User: The target is a PRC-barrel domain-containing protein from a bacterium, and the binder is a nanobody. Residues are counted straight along each chain.
Target sequence: MRISDLREKEVINCRDCKRLGYVCDIEFDICTGCITHIIVPGPCKIFGILGRDQEYVISCCHIKQIGPDIILVDVDAEKCLVKCE
Starting binder sequence: QVQLVESGGGLVQPGGSLRLSCAASGSDFSTYSNGWYRQAPGKQRELVAHIFSDGEAGYADSVKGRFTISRDNAKNTVYLQMNSLKPEDTAVYYCNEMEELEGYYGNLGYEGKMSWGQGTQVTVSS

Folding the sequences together gives this model.
């Protein structure tokens, strides 16, 4: 599986069945080559507040299933939101 | 080859109940989890309930307290009990199953198998 294949998968939180969106990035440990987190863009801000966006940073230990077009995670989505800056 | 067959849909009045069934064949039920999705006309398919092979379940906020997902491993069947039905619950309901990851952290290279049923119509109207 290529990293570009992850970007075609929709992340769904099975705890509350909410769509979190599509994977846009990953974090990895360069020493081990292991992926440690997947990154999903956070909710869009109303009226385009400049300079501040949020993203979901989801540890791979919370990924429950990876299918062809769906990734299931089990998280508290509010605790995964991080400011991009 | 895995096949999933939904049944139990129909027409019901608001406040009524239906029980959907999803019979699976050709898979080892013990290593898969199951979900019920729905799709109304002009809307995206949405997950409404999910159950892992160990029986742990999750629900959409719009159905929590009204819908219950369960599974019977002896019959390879997943159920969705739908109570207090509302017109906004009108949709085609699909069951799926997805292969569970191994319990070990870090195996993101593994893409599990996933299968879908053909769907059953649920209509809630007076």
Every structure and every verdict on binding here is computed from a modelled interface, not measured. True or false: the tyrosine 104 to proline variant binds the target less tightly than the starting sequence does.

Model: False; predicted binding is roughly equal, so the start remains the parent sequence. Position 104 is in the binder's third CDR loop, where Tyr104 has no steady contact with the target. Pro104 only grazes target Cys61, while binder Leu108 newly reaches target Ile38 and Ile63. Replacing a side chain that was hardly engaged probably costs little.

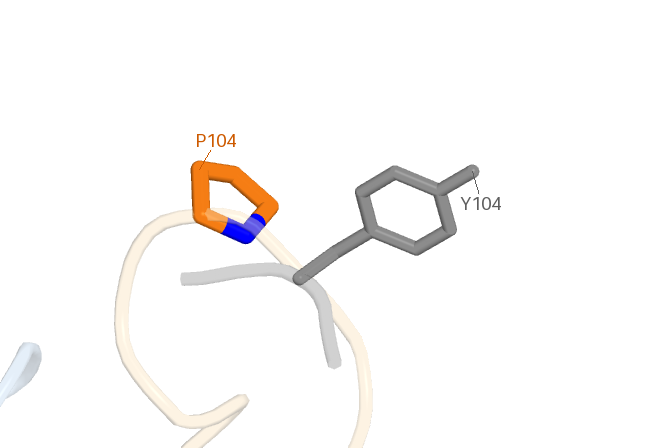
Tyrosine 104 to proline, old side chain gray and new one orange; target residues would be blue, but none is close enough to be drawn. The close-ups each come from a single predicted structure, whose polar contacts are dashed; the text goes by what most predictions agree on, which may be fewer bonds.

User: Next, four substitutions together: histidine 50 to glycine, glycine 58 to leucine, tyrosine 59 to isoleucine and leucine 101 to aspartate. Could they cost the binder some of its grip?

Model: Yes, the predicted grip loosens badly, and the parent sequence stays. In the parent, His50 in the second CDR loop rests on target Cys14, with Gly58 and Tyr59 lightly touching the loop around it. Leu101, in the third loop, lies against target Lys64, Gln65 and Ile66 and shares a backbone hydrogen bond with Lys64. The model finds no placement of the variant it can trust, so its new contacts can't be read. Losing several contacts at once may be the reason, but no single substitution can be blamed.

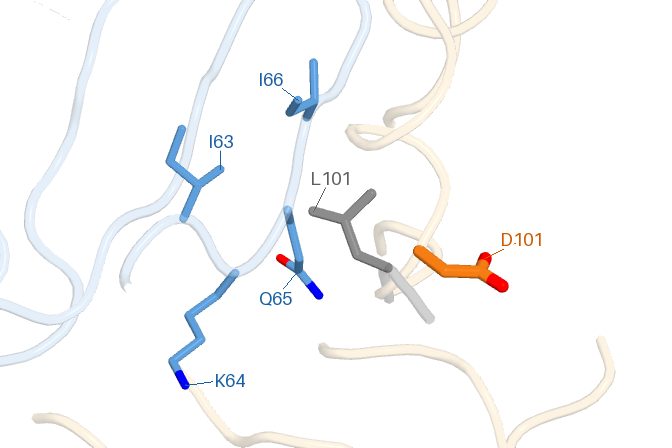
Leucine 101 to aspartate, laid onto the earlier design's pose, with target Ile63, Lys64, Gln65 and Ile66.

User: What's the binding verdict on tyrosine 105 to glycine, made alone in the parent sequence?

Model: Indifferent: no real change is predicted, and the parent sequence is kept. Tyr105, in the third CDR loop, leans on target Cys61; Gly105 has no side chain to do so. Leu101 also lets go of target Ile66, while binder Ala60 settles against target Cys17. The tyrosine's contact probably contributes little in this setting.

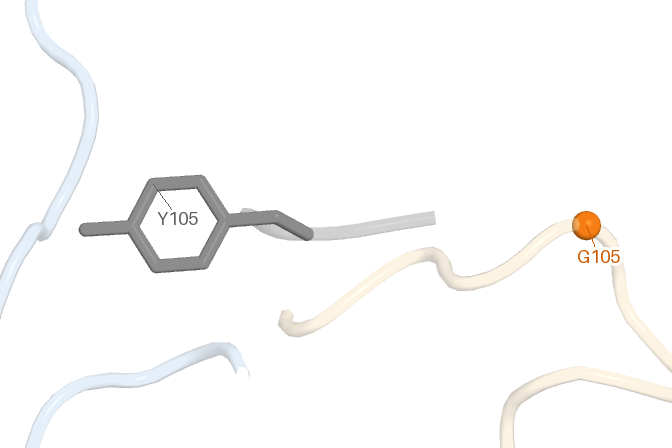
Tyrosine 105 to glycine, with the old binder laid onto the new pose; no target residue is close enough to be drawn.

User: Now four substitutions in the third loop: glutamate 100 to glycine, leucine 101 to glutamine, glycine 103 to aspartate and tyrosine 105 to glycine. Do they improve or worsen binding?

Model: They improve it, by prediction, and this variant becomes the new parent sequence. Glu100 was only lightly in touch with target Lys64 and Gln65, and Gly100 keeps a light touch on Gln65. Gln101 gives up leucine's firm contacts and its backbone hydrogen bond. Gly103 had no steady contact, but Asp103 forms a salt bridge with target Lys64. Gly105 leaves Cys61 and sits near Cys60, and binder Met114 gains target Ile70. The new pairing of opposite charges is a likely contributor, though the four changes came together and none can take the credit yet.

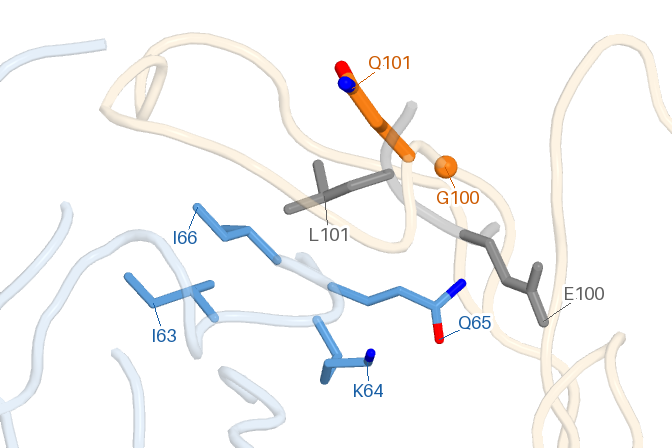
Glutamate 100 to glycine and leucine 101 to glutamine, with target Ile63, Lys64, Gln65 and Ile66.

User: On that new parent sequence, does glycine 58 to asparagine damage binding?

Model: It doesn't; predicted binding is stable, and the parent sequence is unchanged. Gly58, in the second CDR loop, only skims target Cys14, Arg15 and Cys17. Asn58 sits more firmly on Cys14 and Arg15, and binder Trp116 gains target Ile70. Against that, binder Asp61 loses its salt bridge with target Lys18. The gains and the loss may simply offset each other.

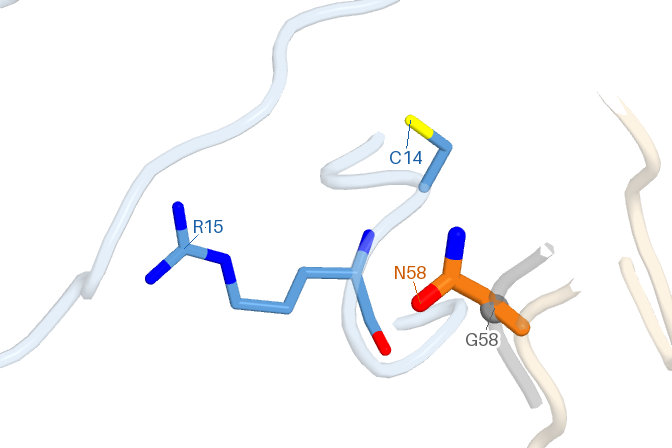
Glycine 58 to asparagine, with target Cys14 and Arg15.

User: Next comes a set of four: serine 33 to alanine, glycine 58 to leucine, aspartate 103 to threonine and tyrosine 104 to lysine. Does the variant gain or lose affinity?

Model: It loses a great deal of predicted affinity, so the parent sequence stands. Ser33, in the first CDR loop, hydrogen-bonds to target Gln65; Ala33 merely brushes it. Thr103 lacks the charge for the salt bridge with target Lys64. Tyr104 had covered target Ile63, Lys64, Gln65 and Ile66, whereas Lys104 only skims Cys61 and Ile63. Leu58 does settle on Cys14, but His50 leaves that residue. Losing polar and charged pairings is a plausible cause, though the set can't be split into separate effects.

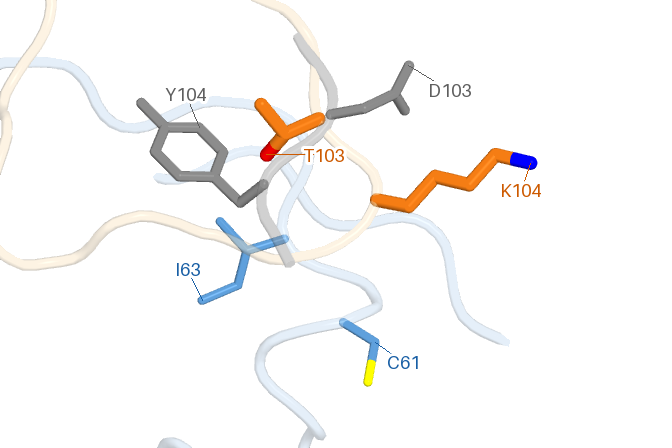
Tyrosine 104 to lysine and aspartate 103 to threonine, with the old binder laid onto the new pose, and target Cys61 and Ile63.

User: True or false: the glutamate 99 to glutamine variant binds less tightly than the parent sequence does.

Model: False; the two are predicted to bind about equally, and the parent sequence carries on. Glu99, in the third CDR loop, touches target Gln65 only lightly, and so does Gln99. The neighboring Gly100 gains a hydrogen bond from its backbone to Gln65. Removing a charge that had no charged partner probably matters little.

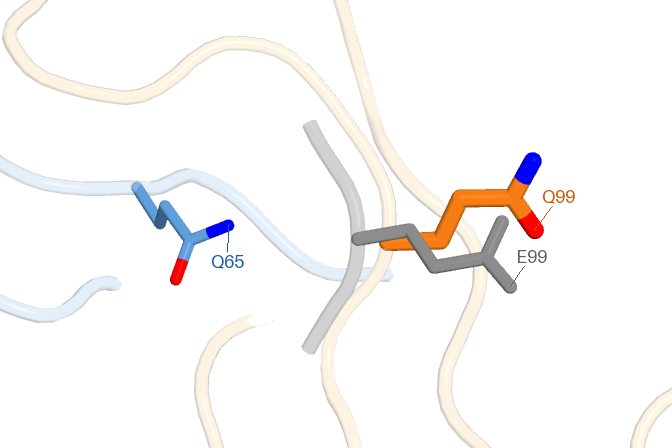
Glutamate 99 to glutamine, with target Gln65.

User: Tyrosine 104 to proline comes up again, this time on the current parent sequence. Could it cost the binder some grip?

Model: No, the predicted grip tightens, and the proline variant becomes the parent sequence. Tyr104 lies across target Ile63, Lys64, Gln65 and Ile66; Pro104 keeps just the two isoleucines. Elsewhere, binder Phe52 reaches target Leu72 and Ala60 reaches Cys17, while His50 leaves Cys14 and Leu108 leaves Cys60. A compact, nonpolar proline plausibly suits the isoleucines. Since the same substitution was neutral in the starting sequence, its benefit seems to depend on the rest of the loop.

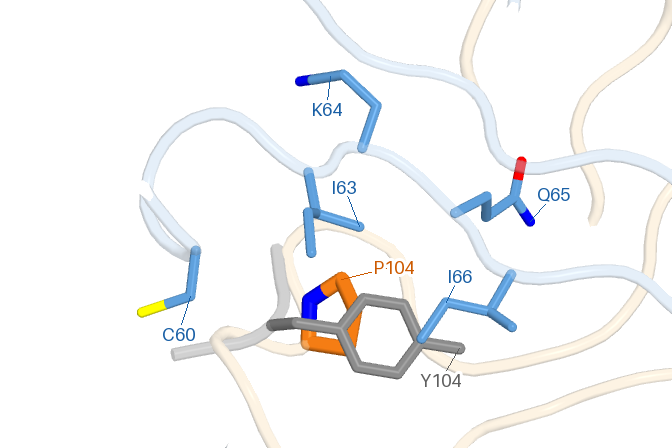
Tyrosine 104 to proline, with target Cys60, Ile63, Lys64, Gln65 and Ile66.

User: With Pro104 in place, what's the verdict on glutamate 102 to serine?

Model: Unfavorable: weaker binding is predicted, and the parent sequence is retained. Glu102, in the third CDR loop, rests against target Gln65, and Ser102 finds no steady contact. The backbone hydrogen bond from Glu99 to Gln65 goes too, as does Phe52's contact with Leu72, while His50 returns to Cys14. Serine is probably too short to replace glutamate here.

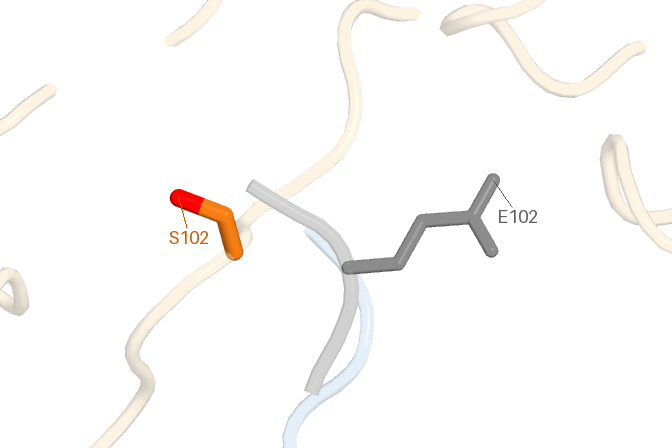
Glutamate 102 to serine, with the old binder laid onto the new pose; no target residue is close enough to be drawn.

User: Does glutamate 111 to leucine improve or worsen binding?

Model: It worsens it markedly, according to the prediction, and the parent sequence holds. Glu111, near the end of the third CDR loop, forms a salt bridge with target Lys9 and lies against Met1, Ile66, Gly67 and Pro68. Leu111 has only faint contact with this area. His50 and Phe52 also come away from target Leu72. The likely reason is that leucine has no charge to offer the lysine.

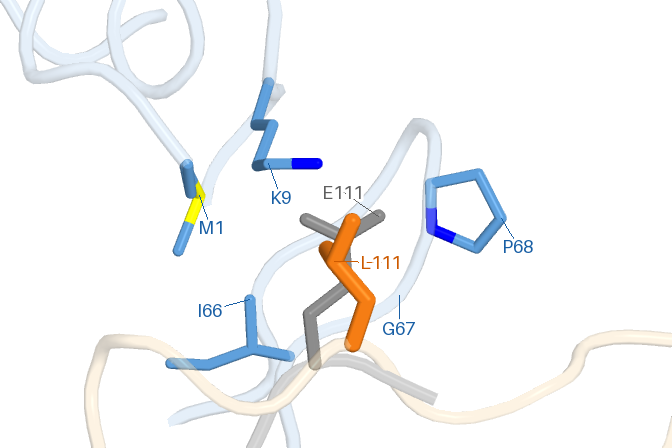
Glutamate 111 to leucine, with target Met1, Lys9, Ile66, Gly67 and Pro68.

User: Here are four more together: proline 104 to phenylalanine, glycine 106 to serine, leucine 108 to phenylalanine and lysine 113 to alanine. Do they damage binding?

Model: They do; binding is predicted to suffer, and the parent sequence stays. Yet Phe104 adds target Cys60 to the two isoleucines, and Ser106 gains Cys34. Phe108 gives up Met1 but covers Leu6, Ile35, Ile38, Cys60 and Ile66. Ala113 loses a faint touch on Pro68. Farther off, His50 and Phe52 leave Leu72, and Ala60 leaves Cys17. The local contacts don't explain the result; the larger rings may disturb the fit elsewhere.

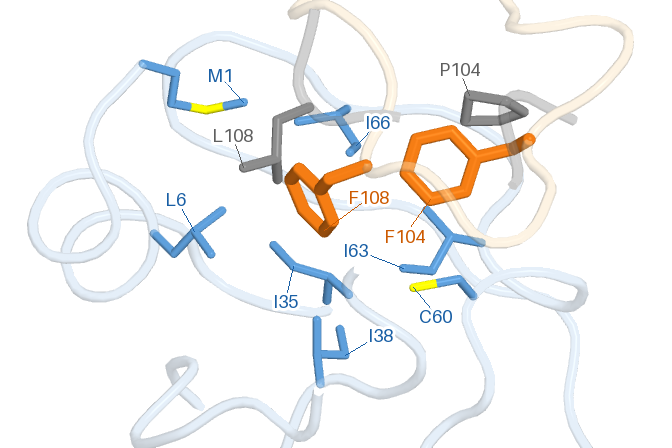
Leucine 108 to phenylalanine and proline 104 to phenylalanine, with target Met1, Leu6, Ile35, Ile38, Cys60, Ile63 and Ile66.

User: Does the serine 33 to methionine variant gain or lose affinity?

Model: It loses affinity, and by a large predicted margin; the parent sequence is kept. Ser33's hydrogen bond to target Gln65 disappears, and Met33 lies over Lys64 and Gln65 instead. His50 and Phe52 again part from Leu72. Methionine is bulkier and has no hydroxyl, which probably makes it a poor stand-in for serine.

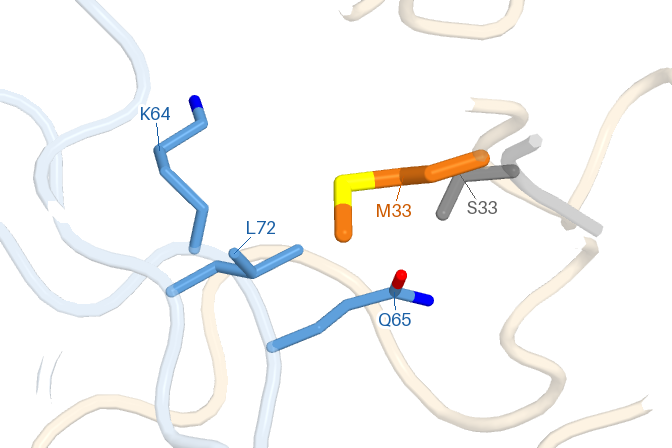
Serine 33 to methionine, with target Lys64, Gln65 and Leu72.

User: Next, phenylalanine 52 to isoleucine, methionine 98 to proline, leucine 108 to tyrosine and glycine 112 to threonine, all at once. True or false: this variant binds less tightly than the parent sequence does.

Model: True; it is predicted to bind far less tightly, so the parent sequence remains. There, Phe52 covers target Cys14, Lys64 and Leu72, and Met98 lies on Gln65 and Leu72 with a backbone hydrogen bond to Gln65. Leu108 sits among Met1, Leu6 and Ile35, and Gly112 pairs backbone to backbone with Ile66. The variant has no dependable modelled placement, so its own contacts are unknown. Disturbing four contact points together may be too much, but the share of each is unresolved.

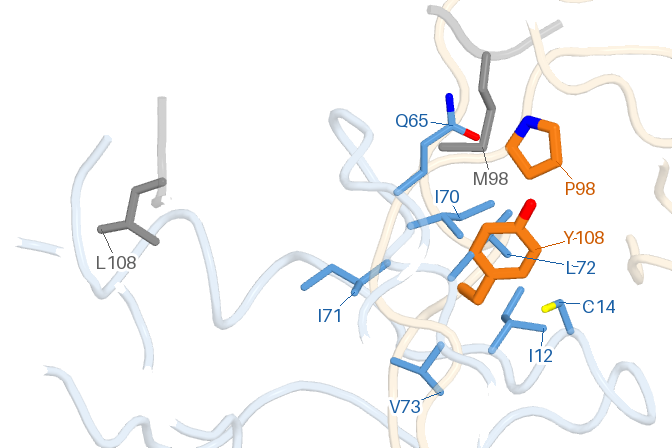
Leucine 108 to tyrosine and methionine 98 to proline, laid onto the earlier design's pose, with target Ile12, Cys14, Gln65, Ile70, Ile71, Leu72 and Val73.

User: Could glycine 105 to threonine cost the binder some of its grip?

Model: Yes, the grip is predicted to loosen, and the parent sequence is unchanged. Gly105 passes close to target Cys60 and Ile63. Thr105 settles on Cys61, and Met98 and Leu108 pick up Ile66 and Cys60, but Phe52 loses Leu72 and Ala60 loses Cys17. An added side chain may shift the loop at a spot where glycine takes up no room.

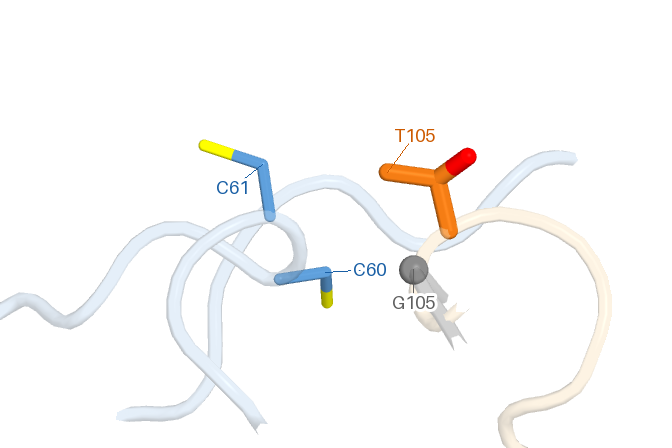
Glycine 105 to threonine, with target Cys60 and Cys61.

User: And the verdict on glycine 105 to tyrosine, which restores the starting residue?

Model: Unfavorable: the model again expects weaker binding, and Gly105 stays in the parent sequence. Tyr105 finds no steady contact, and His50 and Phe52 lose Leu72, though Leu108 gains Cys60. As with threonine, bulk is the likely problem. In the starting sequence, tyrosine and glycine were about equal here, so the preference for glycine belongs to the present loop.

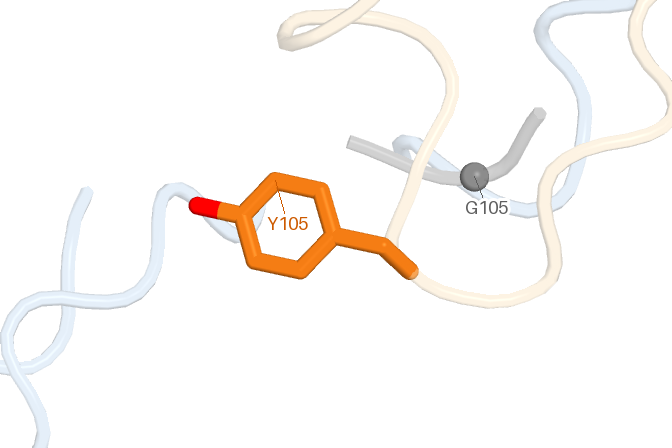
Glycine 105 to tyrosine, with the old binder laid onto the new pose; no target residue is close enough to be drawn.

User: Does methionine 98 to tryptophan improve or worsen binding?

Model: Neither; it looks neutral by prediction, and the parent sequence keeps its methionine. Met98, at the start of the third CDR loop, touches target Gln65 and Leu72. Trp98 spreads over those two plus Ile66, Gly67 and Ile70. However, the backbone hydrogen bonds from positions 98 and 99 to Gln65 are lost. Wider nonpolar contact may be offset by that polar loss.

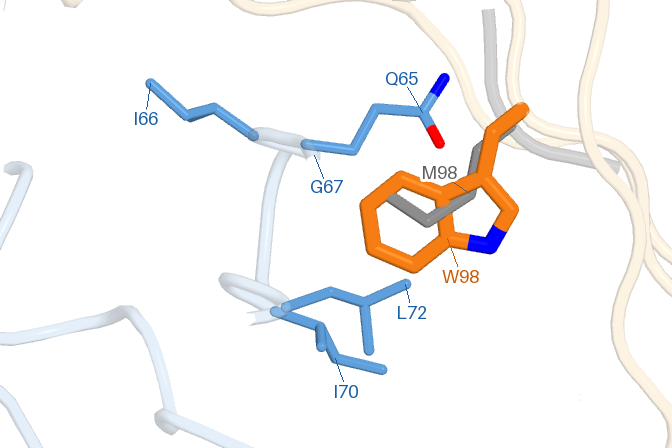
Methionine 98 to tryptophan, with target Gln65, Ile66, Gly67, Ile70 and Leu72.

User: Does aspartate 103 to glycine, a return to the starting residue, damage binding?

Model: It does; predicted binding suffers, and Asp103 remains in the parent sequence. Asp103 holds target Lys64 through a salt bridge and a backbone-to-backbone hydrogen bond, while Gly103 only skims Ile63 and Lys64. Gly100's backbone bond to Gln65 also goes, despite new contacts from Leu108 to Cys60 and Ile63. Losing the negative charge opposite a lysine is the plainest explanation, and this single change supports a real role for Asp103.

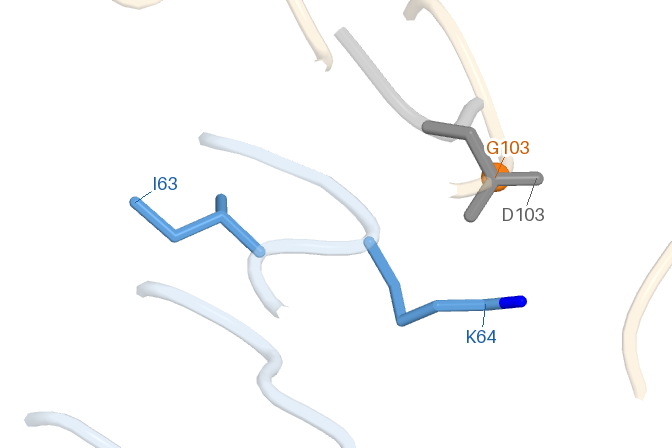
Aspartate 103 to glycine, with target Ile63 and Lys64.

User: Aspartate 103 to glutamate keeps the charge. Does that variant gain or lose affinity?

Model: It loses affinity, the model predicts, so the parent sequence stays. Glu103 has no steady contact with the target: both the salt bridge and the backbone bond to Lys64 are gone, along with Gly100's bond to Gln65. Charge alone evidently doesn't secure the contact in the model; glutamate's extra length may be what upsets it.

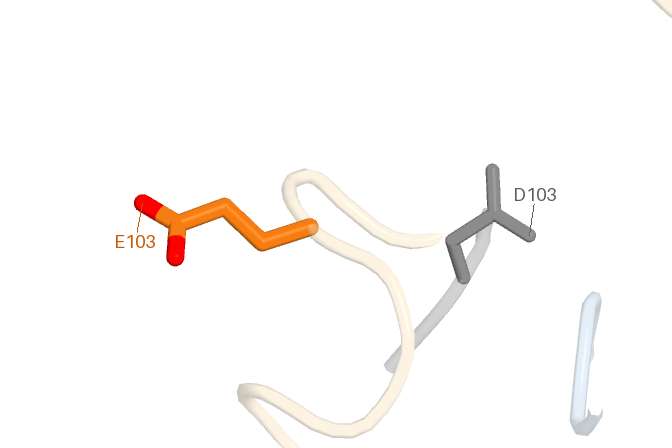
Aspartate 103 to glutamate, with the old binder laid onto the new pose; no target residue is close enough to be drawn.

User: What if that same substitution is joined by leucine 108 to alanine, glycine 112 to serine and methionine 114 to serine? True or false: the variant binds less tightly than the parent sequence does.

Model: True; weaker binding is predicted, and the parent sequence is retained. Glu103 again misses Lys64. Ala108 loses Leu108's contacts with target Met1, Leu6 and Ile35, and Ser114 keeps Pro68 but not Gly67 or Ile70. Ser112 preserves the backbone pairing with Ile66, while Pro104 comes away from Ile63 and Ile66. Smaller side chains leave less nonpolar contact, but aspartate 103 to glutamate is already unfavorable alone, so the other three can't be judged separately.

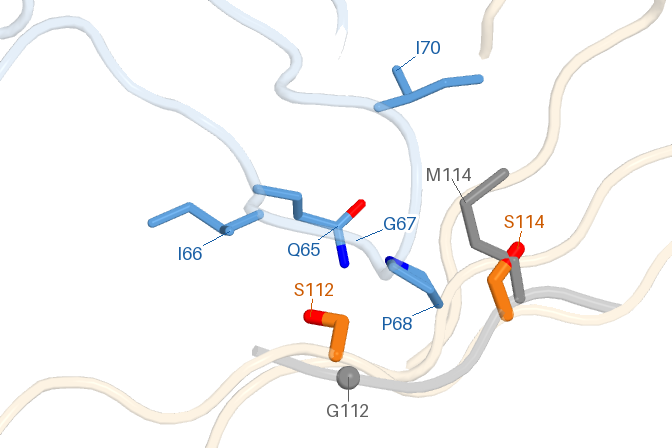
Glycine 112 to serine and methionine 114 to serine, with target Gln65, Ile66, Gly67, Pro68 and Ile70.

User: Which sequence is the overall best, then?

Model: It is the parent sequence that gained Pro104. It differs from the start by Gly100, Gln101, Asp103, Pro104 and Gly105, and is predicted to bind far more strongly.
Final binder sequence: QVQLVESGGGLVQPGGSLRLSCAASGSDFSTYSNGWYRQAPGKQRELVAHIFSDGEAGYADSVKGRFTISRDNAKNTVYLQMNSLKPEDTAVYYCNEMEGQEDPGGNLGYEGKMSWGQGTQVTVSS

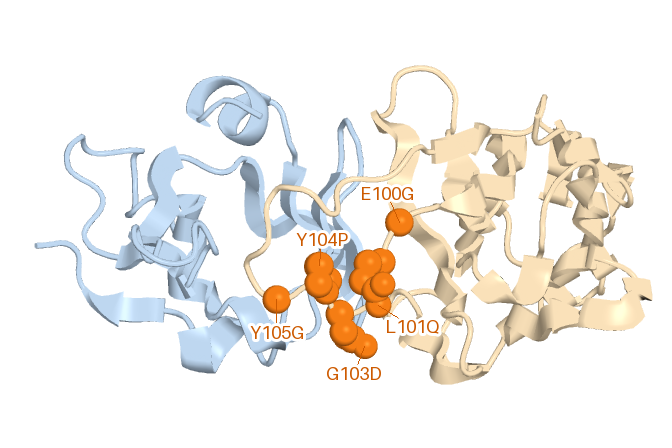
The whole final complex, target pale blue and binder pale orange, with the side chains that differ from the start shown as orange spheres.

User: So what does this target want from a binder?

Model: The predictions favor a third CDR loop that follows the target's stretch from Ile63 to Pro68, with charges placed opposite its lysines. Position 103 wants aspartate for Lys64; neither glycine nor the longer glutamate replaces it. Position 111 wants glutamate for Lys9, and leucine there is strongly disfavored. Ser33 should stay small and polar beside Gln65, and Glu102 is better kept than cut to serine.

Position 104 favors compact, nonpolar proline near Ile63 and Ile66, but only once the loop has its other changes. In that same loop, position 105 wants glycine, and added side chains are best avoided. Some positions are more tolerant: methionine or tryptophan serves at 98, glutamate or glutamine at 99, and glycine or asparagine at 58.

Nonpolar contacts from Phe52, Leu108 and Met114 appear useful, as does Gly112's backbone pairing with Ile66, but those residues were changed only in groups, so their separate worth is unproven. The same doubt covers Gly100 and Gln101. More contact isn't automatically better, either: the phenylalanines at 104 and 108 touched more of the target, yet their group was predicted to bind less well.